# Reshaping a minibinder for a BON domain-containing protein

The target is a BON domain-containing protein from the Cyanobacteriota/Melainabacteria group, possibly a single domain of it. The site considered here combines its N-terminal segment with a patch of strands and neighboring loop and helix residues.

Target sequence: MGWLQRLFGMGKPQNAQVNATPSASYQAPAGADSNQVSPERVGLNGEYDQSGLAKRVALAFDQDQNLGDIDTLWVAQTGSTVVLKGKAPDQQILNQMVSIAQSVDGATDVDTNQVEIG

Starting minibinder, 82 residues: SSEMKILERFADFIKDSLDADFAKDLIRAFGRQVIRLGLSKRYRRKINRILKKLKNAKISKAKKRRYVRILKKTLKKAEKAQ

Backbone model:
């Protein structure tokens, strides 16, 4: 079971992209400056998505040949901070996950304070 | 069961989240996973009422913790009933 399915209950959309470009249909909530794009709220197809960053990180983990089968960790977000929680198999895997998460558009920080090794 | 452990972890993420927009999507994902468990209608309705309260963007931290606690207890009762 992949990261997107396990964490968000969704299959991989056919055109999903780790670094999706905001689409013409990107529409922030009413009352805000609708011209502003929040990169962390860009979804898998460029739409507005409250969990966009976390979903795109989860997709990146699904695409990695070493991380796709890990089911002891969860990815979340607080604004533009990617939050990892749970149990990593070893420090090398955690380092790889942090590196991948840092590379995803909209990520400004990666919080591993609630990750245990082993 | 492993599905129940995943759902309990989701409840903890909902409790701990400081990002209300992300928390709303996580609550929706939780609801979809609950449907896949095949719980009785009684337990599904109780869980859905709790999730509706958790979706309130202005919910206080104290109320969020209380509802998550009730949610976890309800899941354990539902698992035993199966």
């Amino acid at each position: 079971m992949g990261w997107l399915q396990r964490l968000f209950g969704m299959g991989k959309p056919q055109n999903a992209q780790v670094n999706a470009t905001p689409s013409a249909s990107y529409q922030a909530p009413a009352g805000a400056d609708s011209n502003q794009v929040s990169p962390e709220r860009v979804g898998l197809n460029g739409e507005y998505d409250q969990s966009g960053l976390a979903k795109r990180v989860a997709l990146a983990f699904d695409q990695d040949q070493n991380l796709g089968d890990i089911d002891t960790l969860w990815v979340a977000q607080t604004g533009s901070t990617v939050v990892l929680k749970g149990k990593a198999p070893d420090q090398q895997i955690l380092n790889q996950m942090v590196s991948i998460a840092q590379s995803v558009d909209g990520a400004t920080d990666v919080d591993t304070n609630q990750v245990e090794i082993g | 069961s492993s599905e129940m452990k995943i759902l309990e972890r989701f409840a903890d993420f909902i409790k701990d989240s400081l990002d209300a927009d992300f928390a709303k999507d996580l609550i929706r994902a939780f609801g979809r996973q609950v449907i896949r468990l095949g719980l009785s209608k009684r337990y599904r309705r109780k869980i859905n009422r709790i999730l509706k309260k958790l979706k309130n963007a202005k919910i206080s931290k104290a109320k969020k913790r209380r509802y998550v606690r009730i949610l976890k207890k309800t899941l354990k009762k539902a698992e035993k009933a199966q």

All structures and effects on binding are computed, and none has been tested experimentally. Each change is made to the working design, the best binder so far, beginning with a sequence that the model cannot place reliably on the target.

## What do F to Y at position 22 and D to Y at position 25 do?

The pair is computed to be unfavorable. It adds a hydroxyl to a loop ring and replaces an acid in helix 2 with a bulky aromatic. Neither version docks convincingly, so contacts cannot explain the result.

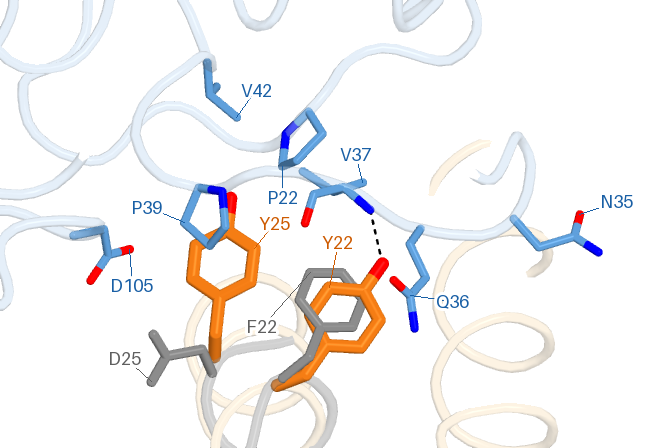
F to Y at position 22 and D to Y at position 25, superimposed near target Q36, V37 and P39, with old side chains gray, new ones orange and target residues blue. In every panel, a dashed line is a polar contact in that particular model; the text counts only contacts that most of the models share.

## What about I to L at position 6, D to E at position 16 and D to H at position 25?

This design is a poorer predicted binder. The two helix 1 changes are conservative, while histidine removes a negative charge from helix 2. The binder's placement stays uncertain.

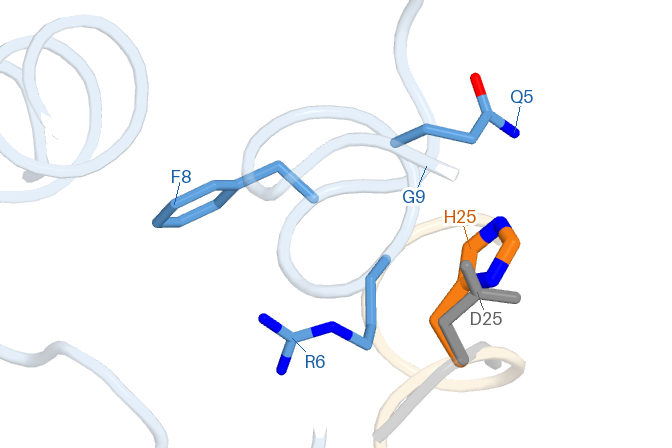
D to H at position 25, superimposed near target Q5, R6, F8 and G9.

## How do F to I at position 10, K to Y at position 24 and R to Y at position 28 fare?

By the model, binding becomes less likely. Helix 1 loses a ring and helix 2 trades two positive charges for aromatics, with no dependable interface to interpret.

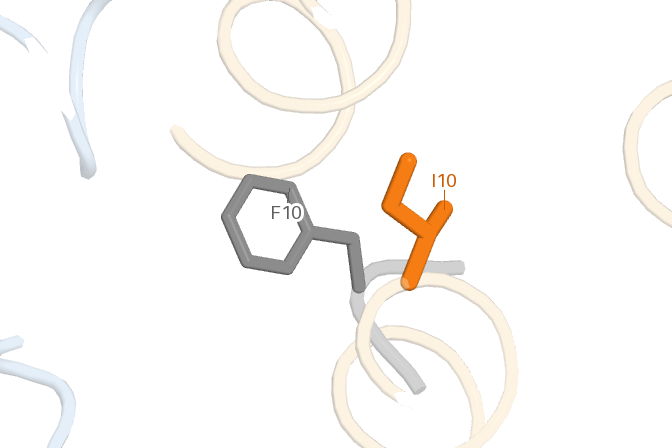
F to I at position 10, superimposed, with no target residue close enough to draw.

## What comes of F to L at positions 10 and 22, with K to H at position 24?

The combination is predicted to be damaging. Leucine keeps the helix 1 and loop positions hydrophobic, and histidine largely neutralizes a helix 2 charge. Without a settled pose, the cause is unknown.

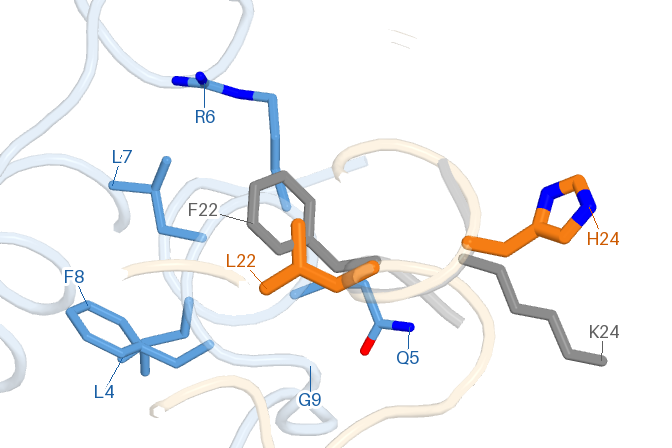
F to L at position 22 and K to H at position 24, superimposed beside target L4 through G9.

## What does D to H at position 21 do?

It is computed to be unfavorable. This lone change suggests that the binder's loop prefers a small acid to an imidazole ring here, although no partner can be assigned.

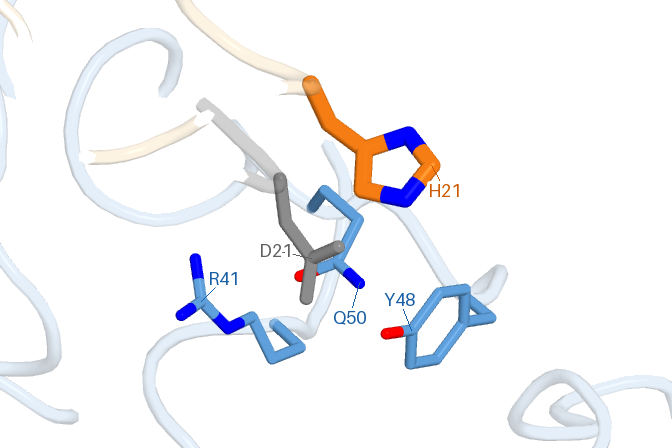
D to H at position 21, with target R41, Y48 and Q50.

## How does D to E at position 19 fare?

The result is a poorer predicted binder. Glutamate keeps the loop's charge and extends its reach by one carbon, but the docking remains too uncertain to say why that matters.

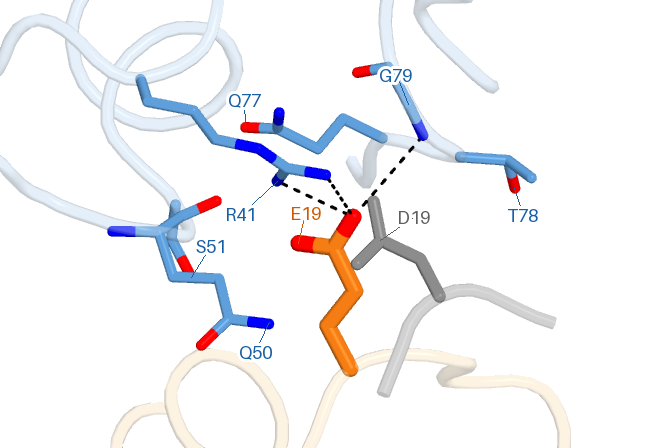
D to E at position 19, with target R41, Q50, T78 and G79.

## What about D to N at position 19 with F to L at position 22?

The model makes this design less likely to bind. The loop loses both a charge and a ring, and no reliable pose helps separate their effects.

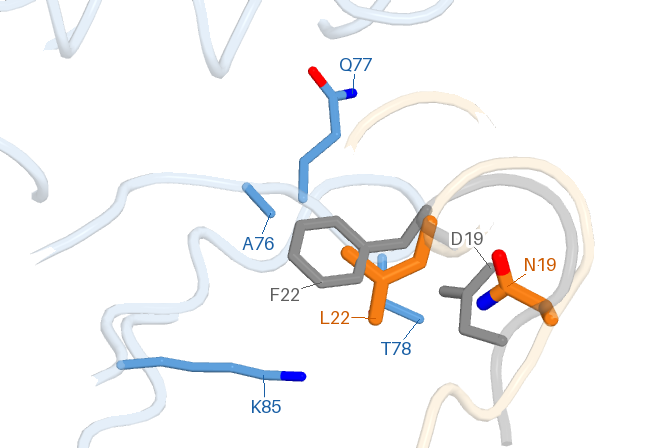
D to N at position 19 and F to L at position 22, superimposed near target A76, Q77, T78 and K85.

## And D to Q at position 19?

Glutamine is predicted to be damaging. This longer, neutral loop residue also leaves the pose unresolved. With nothing carried forward, the starting sequence remains the working design.

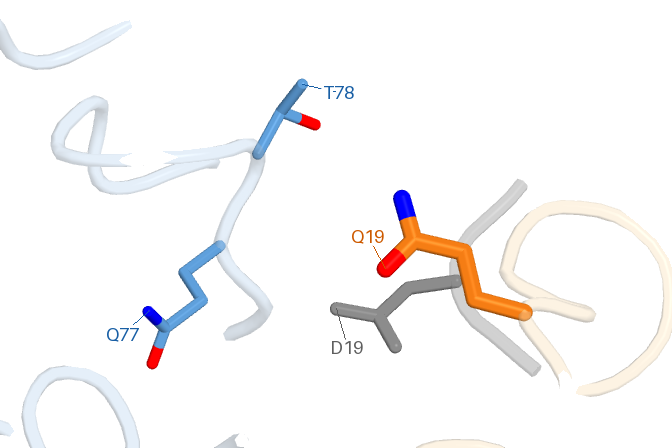
D to Q at position 19, superimposed near target Q77 and T78.

## What comes of K to L at position 24?

The change is computed to be favorable and enters the working design. The binder can now be placed on the target, yet its L24, in helix 2, only grazes target Q50. So little contact hardly explains the gain. Leucine may instead steady the helix or remove an unhelpful charge.

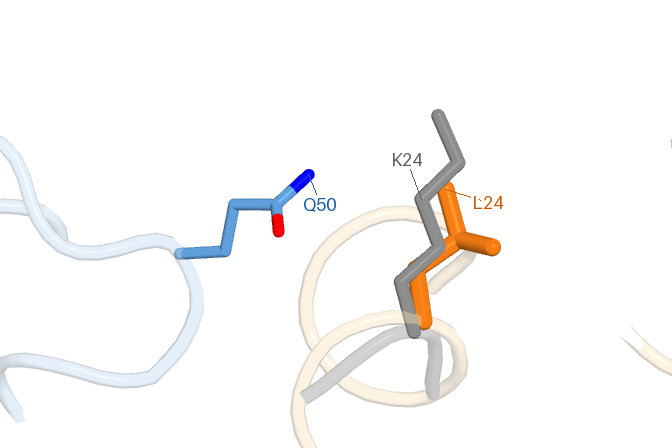
K to L at position 24, with target Q50.

## What do F to L at position 10, F to N at position 22 and Y to I at position 43 do?

They give a far better predicted binder, and all three are kept. In helix 1, binder F10 lies against target L7 and W74, whereas L10 retains only W74. In the loop, binder F22 nestles among target F8, S51, A54, A76 and Q77. Its replacement, N22, touches A54 and A76 and hydrogen bonds to the target backbone at V75 and Q77. A small amide plausibly suits this strand because it can satisfy backbone groups that a phenyl ring cannot. Position 43, in helix 3, makes no lasting target contact either way.

The pose also shifts. Binder F13 gains target V75, while binder S17 and the backbone of D16 hydrogen bond to target K85. Binder D19 gives up its salt bridge to target R41 and its contacts with T78 and G79. No single change can take the credit.

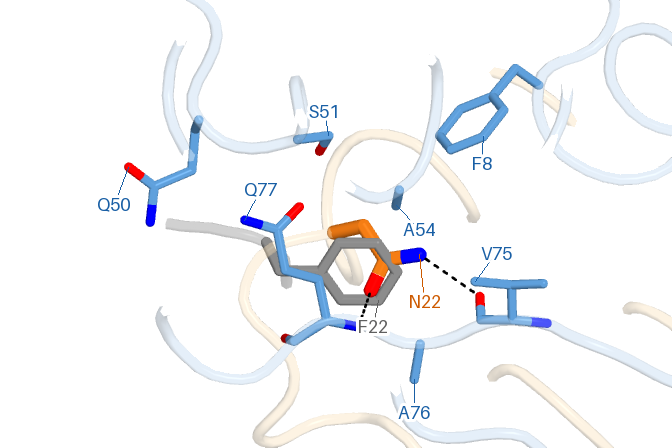
F to N at position 22, with target F8, S51, A54, V75, A76 and Q77.

## How does A to E at position 62 fare?

It is predicted to be tolerated, with essentially no difference. Neither side chain engages the target from this spot in helix 4, which may be why the added charge matters little. The working design keeps alanine.

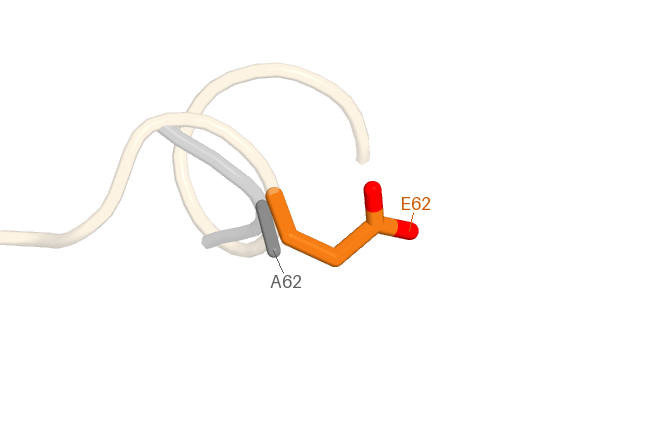
A to E at position 62, with no target residue close enough to draw.

## What does S to F at position 17 do?

Phenylalanine is computed to be unfavorable, so serine stays. In helix 1, binder S17 hydrogen bonds to target K85, whereas the ring rests against target A76, V83 and K85. Binder D16 swaps its backbone hydrogen bond to K85 for a salt bridge.

Farther away, the binder's loop gains contacts with target S51 and F8, but binder I6 loses target M1 and binder D21 loses target T78. The added packing apparently fails to repay the lost hydrogen bonds and the wider disturbance.

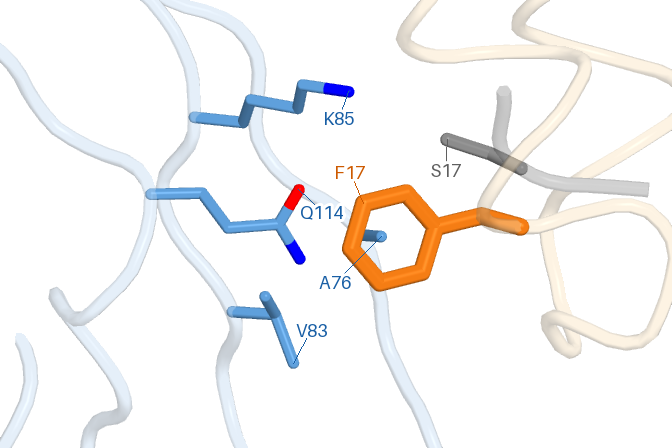
S to F at position 17, with target A76, V83, K85 and Q114.

## What about E to R at position 3, S to F at position 17 and L to V at position 26?

This design is far less likely to bind, by the model, and is set aside. Binder F17 again replaces a hydrogen bond to target K85 with packing. In helix 2, L26 sits against target L7, which the shorter valine scarcely reaches, and binder Q33 loses a hydrogen bond to the backbone of target Q5. Position 3, in helix 1, has no steady partner before or after. Looser helix 2 packing may add to the cost of F17.

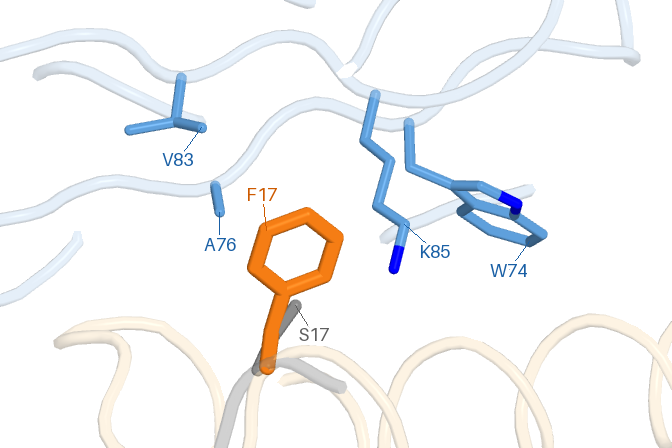
S to F at position 17, with target W74, A76, V83 and K85.

## What comes of D to L at position 25 and A to Y at position 29?

The pair is predicted to be severely damaging and is dropped. In the working design, both helix 2 residues touch target F8. Binder D25 also hydrogen bonds to target S51 and forms a salt bridge with K55, despite lying near the target's acidic D49.

After the changes, the binder has no reliable pose. Leucine cannot make those polar contacts, and tyrosine may crowd a space that fits alanine. Either or both could be responsible.

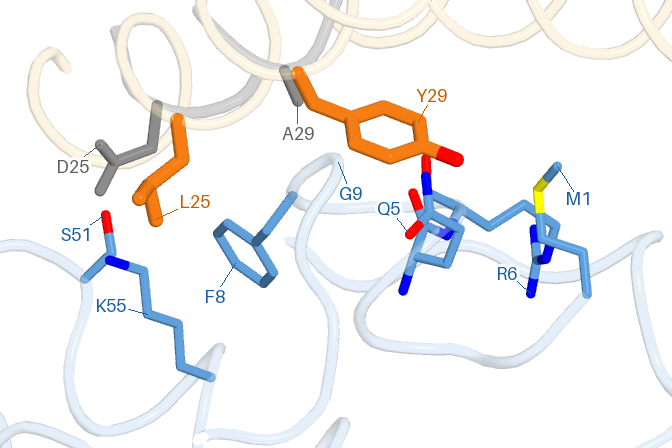
D to L at position 25 and A to Y at position 29, superimposed near target F8, S51 and K55.

## How do E to R at position 3, L to V at position 26 and K to D at position 72 fare?

They make a much poorer predicted binder, leaving the working design as it is. Binder V26 again only brushes target L7, while positions 3 and 72 have no steady target contact. Binder N22 gains target F8, but binder L10, F13 and Q33 lose contacts with target W74, K85 and R6, respectively.

Valine is a plausible culprit, being shorter than leucine and less suited to a helix. It is never tried alone, however, and the charge reversals in helices 1 and 4 may contribute.

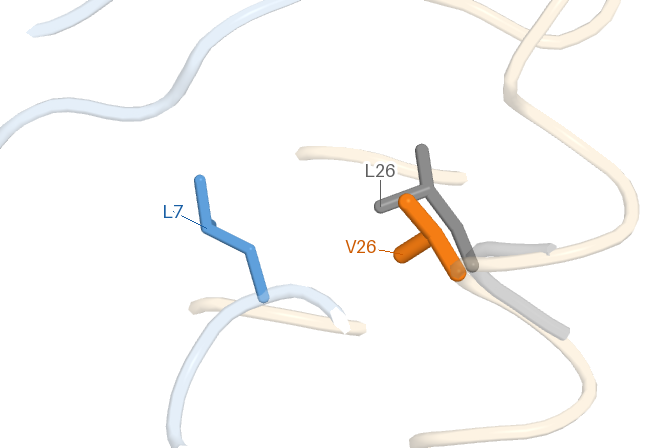
L to V at position 26, with target L7.

## What do E to R at position 3 and K to I at position 15 do?

Together they are predicted to be highly advantageous, and both helix 1 changes are kept. Where binder E3 has no steady partner, the long R3 side chain lies against target M1. Position 15 holds no lasting target contact, so any effect of isoleucine is probably indirect.

Binder N22 also resettles, gaining a hydrogen bond to target S51 and packing against S51 and Q77 while releasing A54 and V75. Because R3 also appears in two much poorer predicted binders, its value may depend on context, or I15 may drive the gain.

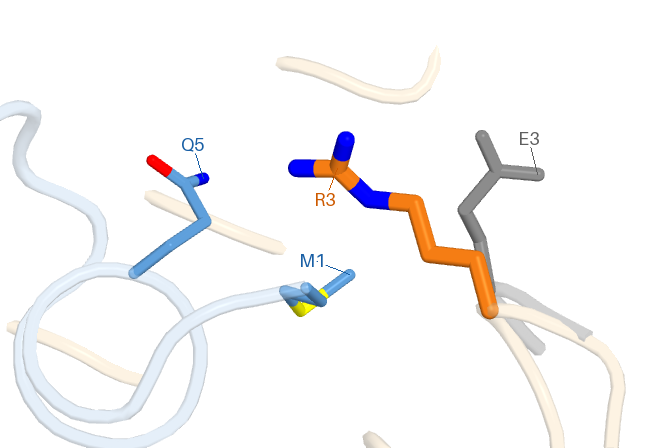
E to R at position 3, with target M1 and Q5.

## What this target wants from a binder

That last design is the best overall and a far better predicted binder than the start. It carries R3, L10, I15, N22, L24 and I43, and its interface is modeled with confidence.

Final sequence: SSRMKILERLADFIIDSLDADNALDLIRAFGRQVIRLGLSKRIRRKINRILKKLKNAKISKAKKRRYVRILKKTLKKAEKAQ

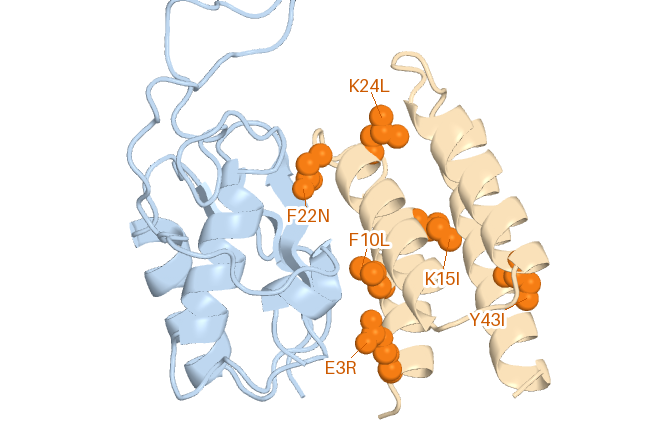
The final complex, with the target pale blue, the binder pale orange and side chains that differ from the start as orange spheres.

In helix 1, the predictions favor long or hydrophobic side chains: binder R3 and I6 meet target M1, and binder R9, L10 and F13 gather around target W74. At position 17, they prefer a small hydrogen-bonding residue facing target K85.

In the loop, they favor compact polar residues. Binder D21 forms a salt bridge with target R41 and hydrogen bonds to the backbone of G79, while binder N22 bonds to target S51 and the backbone of Q77.

In helix 2, the favored pattern is an acid at position 25 bonding to target S51, with leucine at 26 and a small alanine at 29 against target F8. Binder Q33 and R36 reach the target backbone at R6 and G9.

The predictions argue against phenylalanine at binder position 17 and histidine at 21. They also discourage shortening L26 or pairing a hydrophobic residue at 25 with a bulky one at 29, though that evidence comes only from combined changes.